The target is an iron-sulfur cluster assembly accessory protein from Gammaproteobacteria.

Target sequence: MFQVTENAATQILKAAEQGEMTELALRLAPHCLADGSIEYNKMGFDKIMDDDVLIHTEGVDIVFKPVYKELLEGAIMDFVEIEEGNPSFIFINPNDPNYVPPKSNKSQTPPTDLSQTGV

Starting antibody Fv, numbered sequentially along each chain: VH: QVQLVQSGAEVKKPGSSVKVSCKASGYTFTDFGISWVRQAPGQGLEYLGIIYPSDGYTNYNEKFKGRVTITADKSTSTAYMELSSLRSEDTAVYYCARTTNFMFKRPGSINVWGQGTMVTVSS VL: DVVMTQSPLSLPVTLGQPASISCRSSQSVVGVGSINLLYWFQQRPGQSPRRLIYKASKRDSGVPDRFSGSGSGTDFTLKISRVEAEDVGVYYCMQSLQYPVTFGQGTKLEIK

Predicted starting complex, target first:
């Protein structure tokens, strides 16, 4: 299914605590572009709703609407240093047509604007 | 214990610049943002901008764009605010303030304030 | 910019009596999770501001239970059930929905 690495989970929990949003889950709402590539820029903390897919993994609660289930199948969320001193969330997603499977776990992943949105 | 300790009071002439420091302790400096807020005598609070030391991202209030520069030194856990082209109406107490981690690039809540630095601009 | 408007701007209160301060935003400050990104700060004379209330209604650590926040969307209220002498100061609301972060004008609470 969808997976979160230990690094990503640690950072999600840290962000929730520091943002005073520990009662919320991380909502994913991936956006498929016209070329089939995937953006994750609508990610943020949110309430768990009755109709959500809920995944509890690595000590975090992840939610998304069922419409995203197929798009997120087999994807992995990680938190890595792409540049020294500047770690970021990445998504390794085989459903992204621009996805190149890692030879050494260093993937050309879809880097999107990683922002918390409430508007 | 989380603390933000600011540099001392300054007296400046119009047209000059001031640089205020804010030394953070008691937490991991790169986990939070540092905002700058000022208060003119007898007046309210006014936001200048923010830095996130982790990646150097800044956001400035458009009112001060071109005059304010906010920087951080991760090795000393210190943030700086520099205001240039000073005018008499820039006379105020300047506060630094710890702001919740924005790793999602959103404004955060202020949860710790520095003691304030009085900057007086007079001819 | 989100304009934050407080009323009253001056609030003389008799010790032991309730006090109420209104904050209105020029647009909804409801953010992620239907959370009101609205905060209240107290600034005692000669001191730095101190956070009292976050997310419109949650008391910060060490804040007495005589302080309460309420409201949603654009209309918010800070209440003090029984004013004490130590409550003298200026009270500010703040929104963190969008940049720039903005404050209300402040309400000066005095004992009459």
């Amino acid at each position: 299914m969808f997976q979160v690495t230990e690094n990503a989970a640690t950072q999600i929990l840290k962000a929730a605590e520091q943002g005073e949003m520990t009662e919320l889950a991380l909502r994913l709402a991936p956006h498929c572009l016209a070329d089939g590539s995937i953006e994750y820029n609508k990610m943020g903390f949110d309430k768990i709703m009755d109709d959500d897919v809920l995944i509890h993994t690595e000590g975090v609660d992840i939610v998304f609407k069922p419409v995203y289930k197929e798009l997120l199948e087999g994807a992995i969320m990680d938190f890595v240093e792409i540049e020294e001193g500047n770690p970021s969330f990445i998504f390794i997603n085989p459903n992204d047509p621009n996805y190149v499977p890692p030879k050494s776990n260093k993937s050309q992943t879809p880097p999107t604007d990683l922002s918390q949105t409430g508007v | 214990q989380v603390q933000l300790v600011q540099s001392g009071a300054e007296v400046k002439k119009p047209g000059s610049s001031v640089k205020v420091s804010c030394k953070a302790s008691g937490y991991t400096f790169t986990d939070f943002g540092i905002s700058w807020v000022r208060q003119a005598p007898g007046q309210g609070l006014e936001y200048l901008g923010i830095i996130y030391p982790s990646d150097g991202y800044t956001n400035y209030n458009e009112k001060f764009k071109g005059r304010v520069t906010i920087t951080a030194d991760k090795s000393t856990s210190t943030a700086y605010m520099e205001l240039s082209s000073l005018r008499s109406e820039d006379t105020a107490v300047y506060y630094c303030a710890r702001t919740t981690n924005f790793m999602f690039k959103r404004p955060g809540s202020i949860n710790v304030w520095g003691q304030g630095t009085m900057v007086t601009v007079s001819s | 910019d989100v304009v934050m408007t407080q009323s009253p701007l001056s609030l003389p209160v008799t010790l032991g009596q309730p006090a109420s301060i209104s904050c209105r935003s020029s647009q909804s400050v409801v953010g992620v999770g239907s959370i009101n990104l609205l905060y209240w700060f107290q600034q005692r004379p000669g001191q730095s501001p101190r956070r009292l209330i976050y997310k419109a209604s949650k008391r910060d650590s060490g804040v007495p239970d005589r302080f309460s926040g309420s409201g949603s969307g654009t209309d918010f209220t800070l209440k003090i059930s029984r004013v004490e002498a130590e409550d003298v100061g200026v009270y500010y609301c703040m929104q963190s929905l969008q940049y720039p972060v903005t404050f209300g004008q402040g309400t000066k609470l005095e004992i009459k």

All structures and outcomes here are computed predictions, with no affinity measurements behind them.

The first round makes heavy-chain Thr100Tyr in CDR-H3, and the variant is inferior to the starting design by the score. A large aromatic side chain replaces a small polar one, but neither design can be placed reliably on the target, so contacts cannot explain the loss. The starting design remains the current lead.

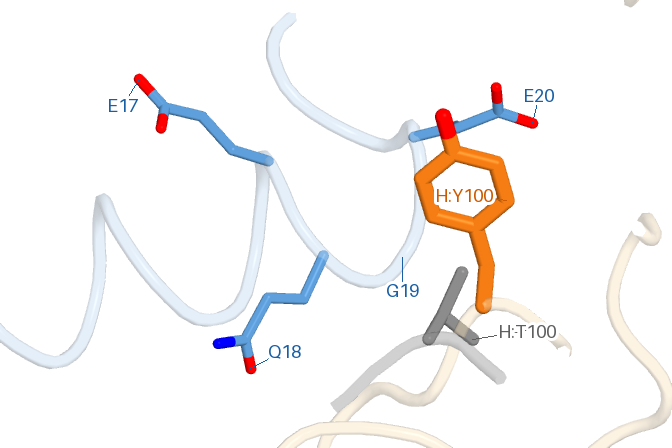
Heavy-chain Thr100Tyr, with the old side chain in gray, the new one in orange and target residues Glu17 to Glu20 in blue. In every panel, a dashed line is a polar contact in that particular model; the description keeps to bonds found in a majority of the models.

Heavy-chain Phe104Gln, in the same loop, brings a predicted gain and becomes the current lead. The antibody now adopts a credible pose, although the polar Gln104 only grazes target Asp113. So faint a contact hardly accounts for the improvement.

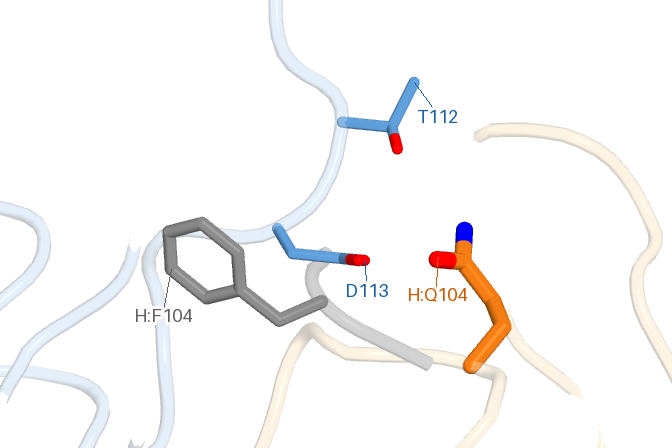
Heavy-chain Phe104Gln near target Thr112 and Asp113, with the old binder superimposed on the new pose.

With heavy-chain Phe32His in CDR-H1, predicted binding is weaker. Phe32 in the current lead rests against Gln18 on a target helix, whereas the histidine variant has no dependable placement. The smaller, more polar ring may cover the glutamine less well.

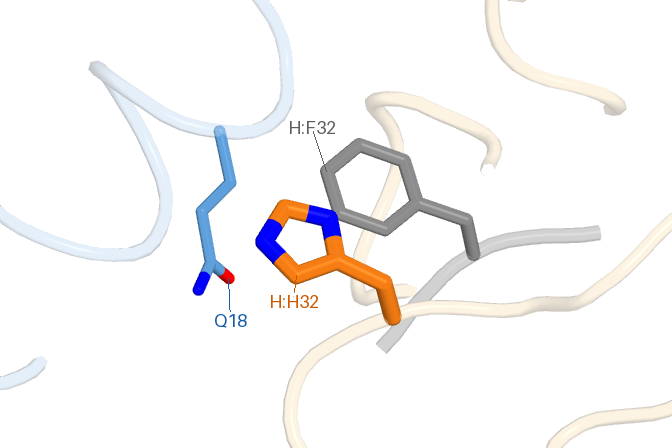
Heavy-chain Phe32His beside target Gln18.

The next round, heavy-chain Pro107Leu in CDR-H3, is superior by the score and is carried forward. Proline only brushes target Gln116, and leucine makes no lasting contact, but light-chain Val32 now lies against target Asp46. The benefit is probably indirect, perhaps because removing proline frees the loop backbone.

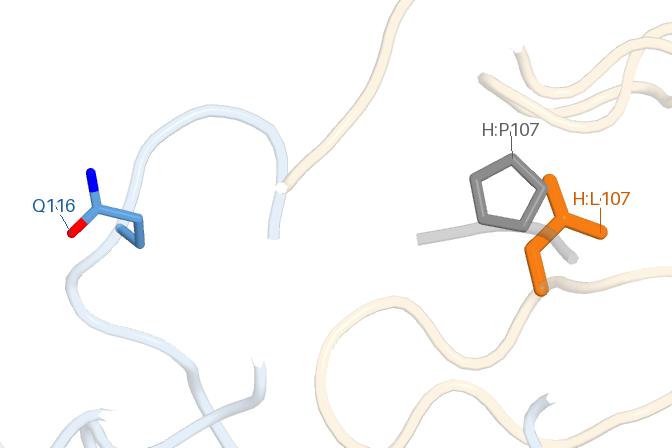
Heavy-chain Pro107Leu with target Gln116.

Heavy-chain Phe32Ser produces a large predicted loss. The ring that met target Gln18 is gone, and the pose again becomes uncertain. Serine costs more than histidine did, which suggests that this position needs a broad packing surface.

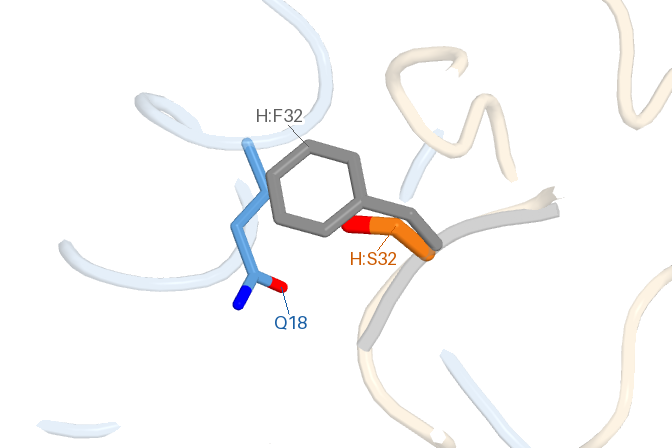
Heavy-chain Phe32Ser next to target Gln18.

Heavy-chain Thr100Leu is inferior to the current lead by the score. Threonine contacts target Glu20, while leucine also reaches Gln18 and Gly19. Light-chain Lys55 gains contact with target Glu20, but light-chain Val32 leaves target Asp46. Since tyrosine also lost here, a small polar residue may suit this helix end better than added bulk.

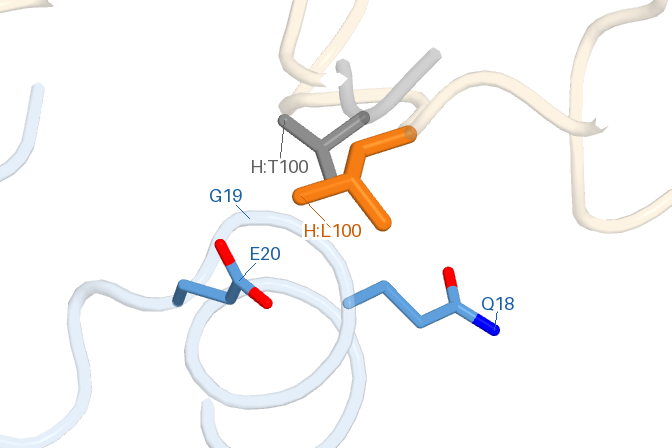
Heavy-chain Thr100Leu with target Gln18, Gly19 and Glu20.

Predicted binding weakens with heavy-chain Asp31Arg + light-chain Ser34Asp. In CDR-H1, Asp31 forms a salt bridge with target Lys14 and both hydrogen-bonds to and rests against Gln18. Arginine reverses the charge and merely skims target Gln11, Gln18 and Phe79. In CDR-L1, position 34 trades a hydrogen bond to target Lys47 for a salt bridge, while heavy-chain Thr100 gains contact with target Gly19. The losses at Asp31 plausibly outweigh these additions, but neither change is tested alone.

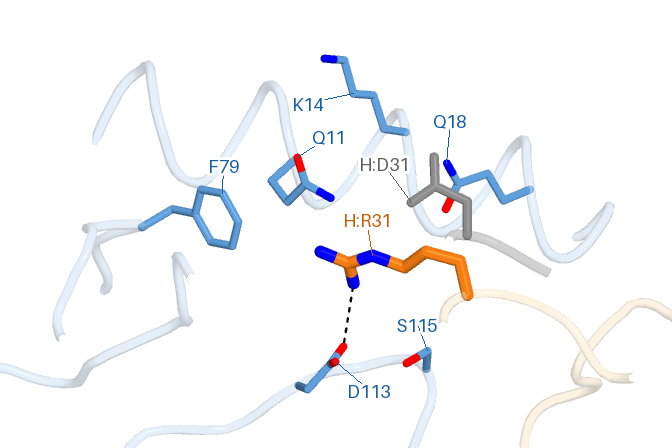
Heavy-chain Asp31Arg among target residues including Gln11, Lys14, Gln18 and Phe79.

Heavy-chain Phe102Asp + Gln104Phe gives a large predicted gain, and both changes enter the current lead. Position 102 switches from target Met21 to Phe45. Gln104 had only glancing contact with target Leu114 and Val119, whereas Phe104 settles against Leu26, Met43, Gly44, Phe45 and Phe89, a hydrophobic patch formed mainly by strands.

Nearby, heavy-chain Asp31 and Asn101 gain backbone hydrogen bonds with target Gln18, and heavy-chain Thr100 reaches target Gly19. The earlier Asp31 hydrogen bond is lost, as are the contacts of heavy-chain Met103 with target Phe45 and light-chain Ile35 with target Met21. Burying the ring is likely favorable, yet the starting design also had Phe104 and gained from replacing it. Its value therefore seems to depend on the surrounding loop, now carrying Asp102 and Leu107.

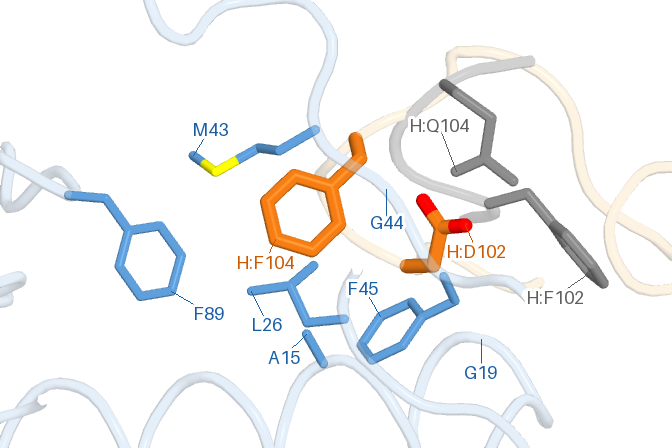
Heavy-chain Phe102Asp + Gln104Phe with target residues including Leu26, Met43, Gly44, Phe45 and Phe89.

After heavy-chain Asp102Tyr, predicted binding is much weaker. The pose shifts, and tyrosine leaves target Phe45 for Met21, the partner of the earlier phenylalanine. Heavy-chain Met103 and light-chain Ile35 regain their former contacts, while heavy-chain Thr100 loses target Gly19 and Glu20. An aromatic ring at 102 appears to draw the interface toward its older, less favorable arrangement.

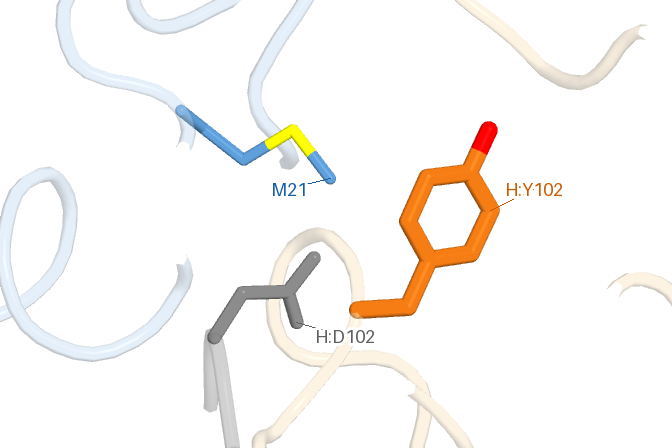
Heavy-chain Asp102Tyr and target Met21, with the old binder overlaid on the new pose.

Light-chain Gly33Tyr in CDR-L1 results in a predicted loss. Glycine makes a backbone hydrogen bond to target Asp46; tyrosine instead bonds to the backbone of target Lys42 and leans on Gly44 and Asp46. Light-chain Ser34 moves its hydrogen bond from target Lys47 to Asp46, and light-chain Lys58 gains a salt bridge to target Glu23, but light-chain Val32 and Lys55 lose packing contacts. The new interactions apparently do not repay the disturbance.

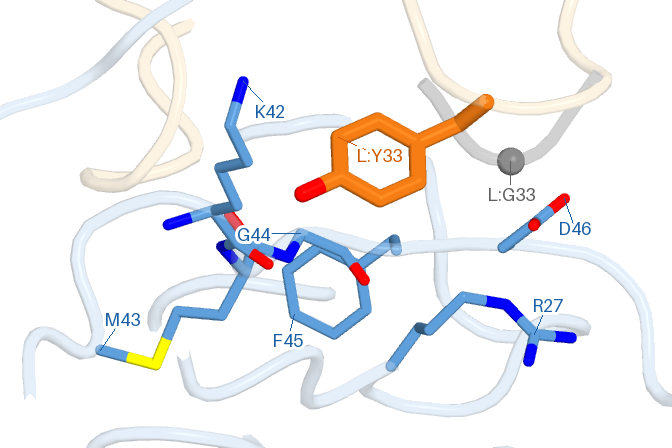
Light-chain Gly33Tyr near target Lys42, Gly44 and Asp46, with the old binder aligned to the new pose.

Heavy-chain Phe104Met is far inferior by the score. Methionine gives up the close fit to the hydrophobic patch and only brushes target Asn41 and Met43. The backbone hydrogen bonds of heavy-chain Asp31 and Asn101 with target Gln18 also disappear. Hydrophobicity alone seems insufficient without the flat, rigid ring.

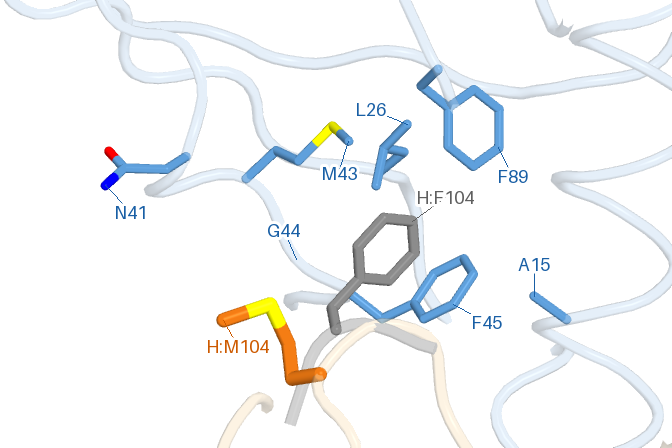
Heavy-chain Phe104Met with target residues including Leu26, Asn41, Met43, Phe45 and Phe89.

The round with heavy-chain Phe32Arg + Asn101Phe ends in a large predicted loss. Both new side chains lie against target Gln18, and Phe101 bonds backbone to backbone with Gln18 and Gly19, though it lacks the additional Gln18 bond made by asparagine. The pose shifts: heavy-chain Lys105 meets target Thr117, while heavy-chain Asp102 and Met103 lose target Phe45 and Phe79, respectively. Displacement of CDR-H3 may explain the result, which cannot be assigned to either change alone.

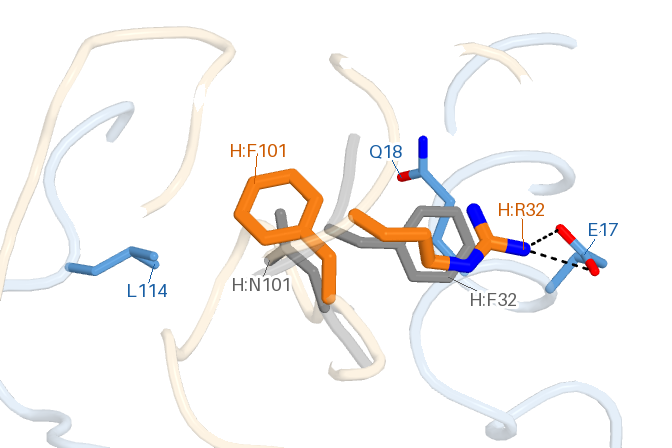
Heavy-chain Phe32Arg + Asn101Phe with target Glu17, Gln18 and Leu114.

Heavy-chain Met103Ile weakens predicted binding. Methionine spans target Gln11 and Ala15 on the helix and Phe79 and Phe89 on the strands. Isoleucine retains only Ala15 and Phe89, and light-chain Val32 loses target Asp46. The shorter, branched side chain probably lacks the necessary reach.

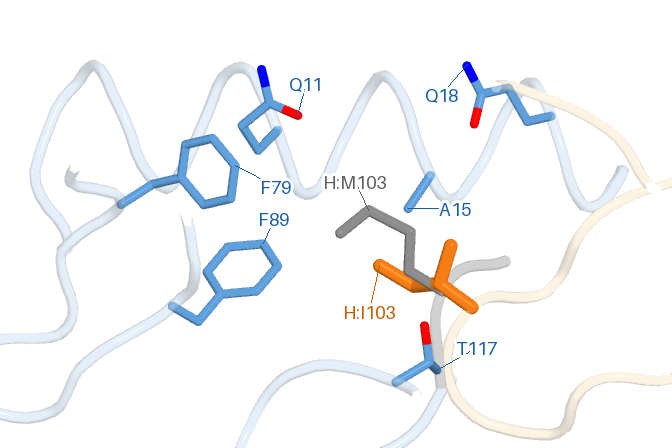
Heavy-chain Met103Ile among target residues including Gln11, Ala15, Phe79 and Phe89.

For heavy-chain Phe104Tyr, predicted binding is far weaker. In a shifted pose, the ring lies against target Lys42 and Met43, away from most of the hydrophobic patch, and heavy-chain Asp31 and Asn101 lose their backbone bonds with target Gln18. The added hydroxyl is likely hard to accommodate in this nonpolar site.

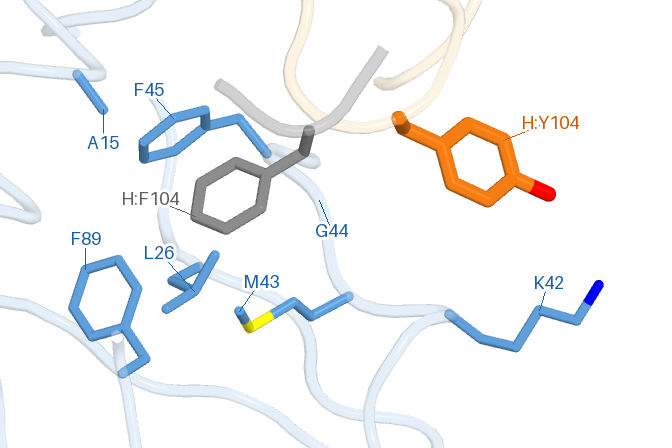
Heavy-chain Phe104Tyr with target residues including Leu26, Lys42, Met43, Phe45 and Phe89.

Heavy-chain Phe32Tyr is about level by the score, and the current lead stands. Tyrosine rests against target Gln18 as phenylalanine does, suggesting that this site has room for the hydroxyl that is so costly at position 104.

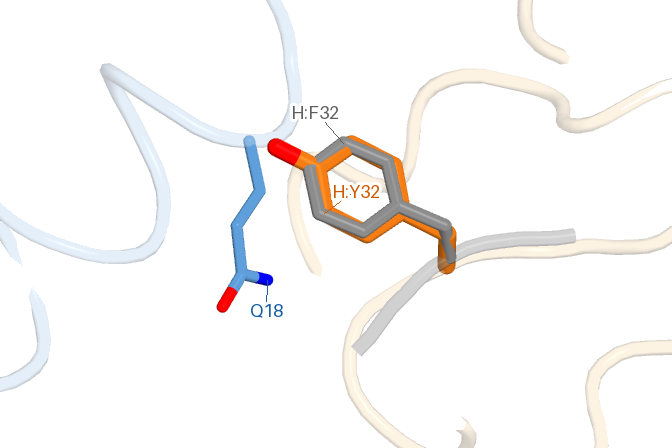
Heavy-chain Phe32Tyr alongside target Gln18.

The best design overall comes from the eighth round and is far superior to the start by the score, with a confidently predicted interface. It differs from the start by heavy-chain Phe102Asp + Pro107Leu, position 104 having returned to phenylalanine.

Final sequence: VH: QVQLVQSGAEVKKPGSSVKVSCKASGYTFTDFGISWVRQAPGQGLEYLGIIYPSDGYTNYNEKFKGRVTITADKSTSTAYMELSSLRSEDTAVYYCARTTNDMFKRLGSINVWGQGTMVTVSS VL: DVVMTQSPLSLPVTLGQPASISCRSSQSVVGVGSINLLYWFQQRPGQSPRRLIYKASKRDSGVPDRFSGSGSGTDFTLKISRVEAEDVGVYYCMQSLQYPVTFGQGTKLEIK

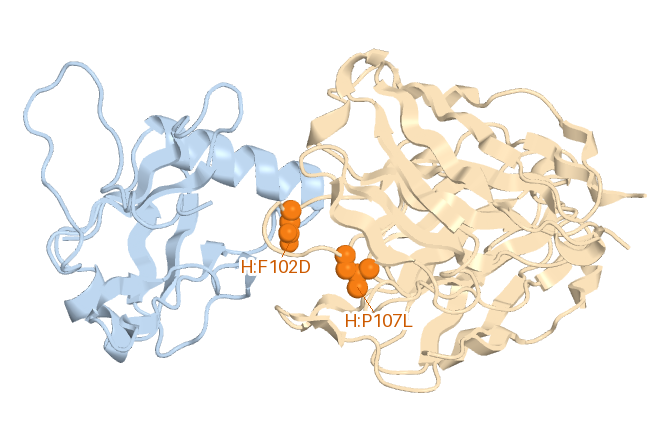
The final complex, with the target in pale blue, the binder in pale orange and side chains that differ from the start as orange spheres.

Against this target, the predictions favor a hydrophobic core supplied by CDR-H3: heavy-chain Phe104 on the patch around target Leu26, Phe45 and Phe89, and the long, flexible Met103 bridging helix and strands. In the same loop they prefer aspartate to an aromatic residue at 102, leucine to proline at 107, and compact threonine at 100. Target Gln18 is best met by backbone hydrogen bonds with heavy-chain Asn101 and by phenylalanine or tyrosine at heavy-chain position 32.

Around this core, the modelled interface pairs opposite charges: heavy-chain Asp31 with target Lys14, and light-chain Arg51 and Lys55 with target Glu20 and Glu23, respectively. Small light-chain Gly33 and Ser34 hydrogen-bond to target Asp46 and Lys47, flanked by nonpolar light-chain Val32 and Ile35 against target Asp46 and Leu24. The predictions disfavor methionine or tyrosine at heavy-chain 104, isoleucine at 103, smaller polar residues at 32 and probably a positive charge at 31. They also disfavor extra bulk at heavy-chain 100 or light-chain 33, even where it creates new contacts.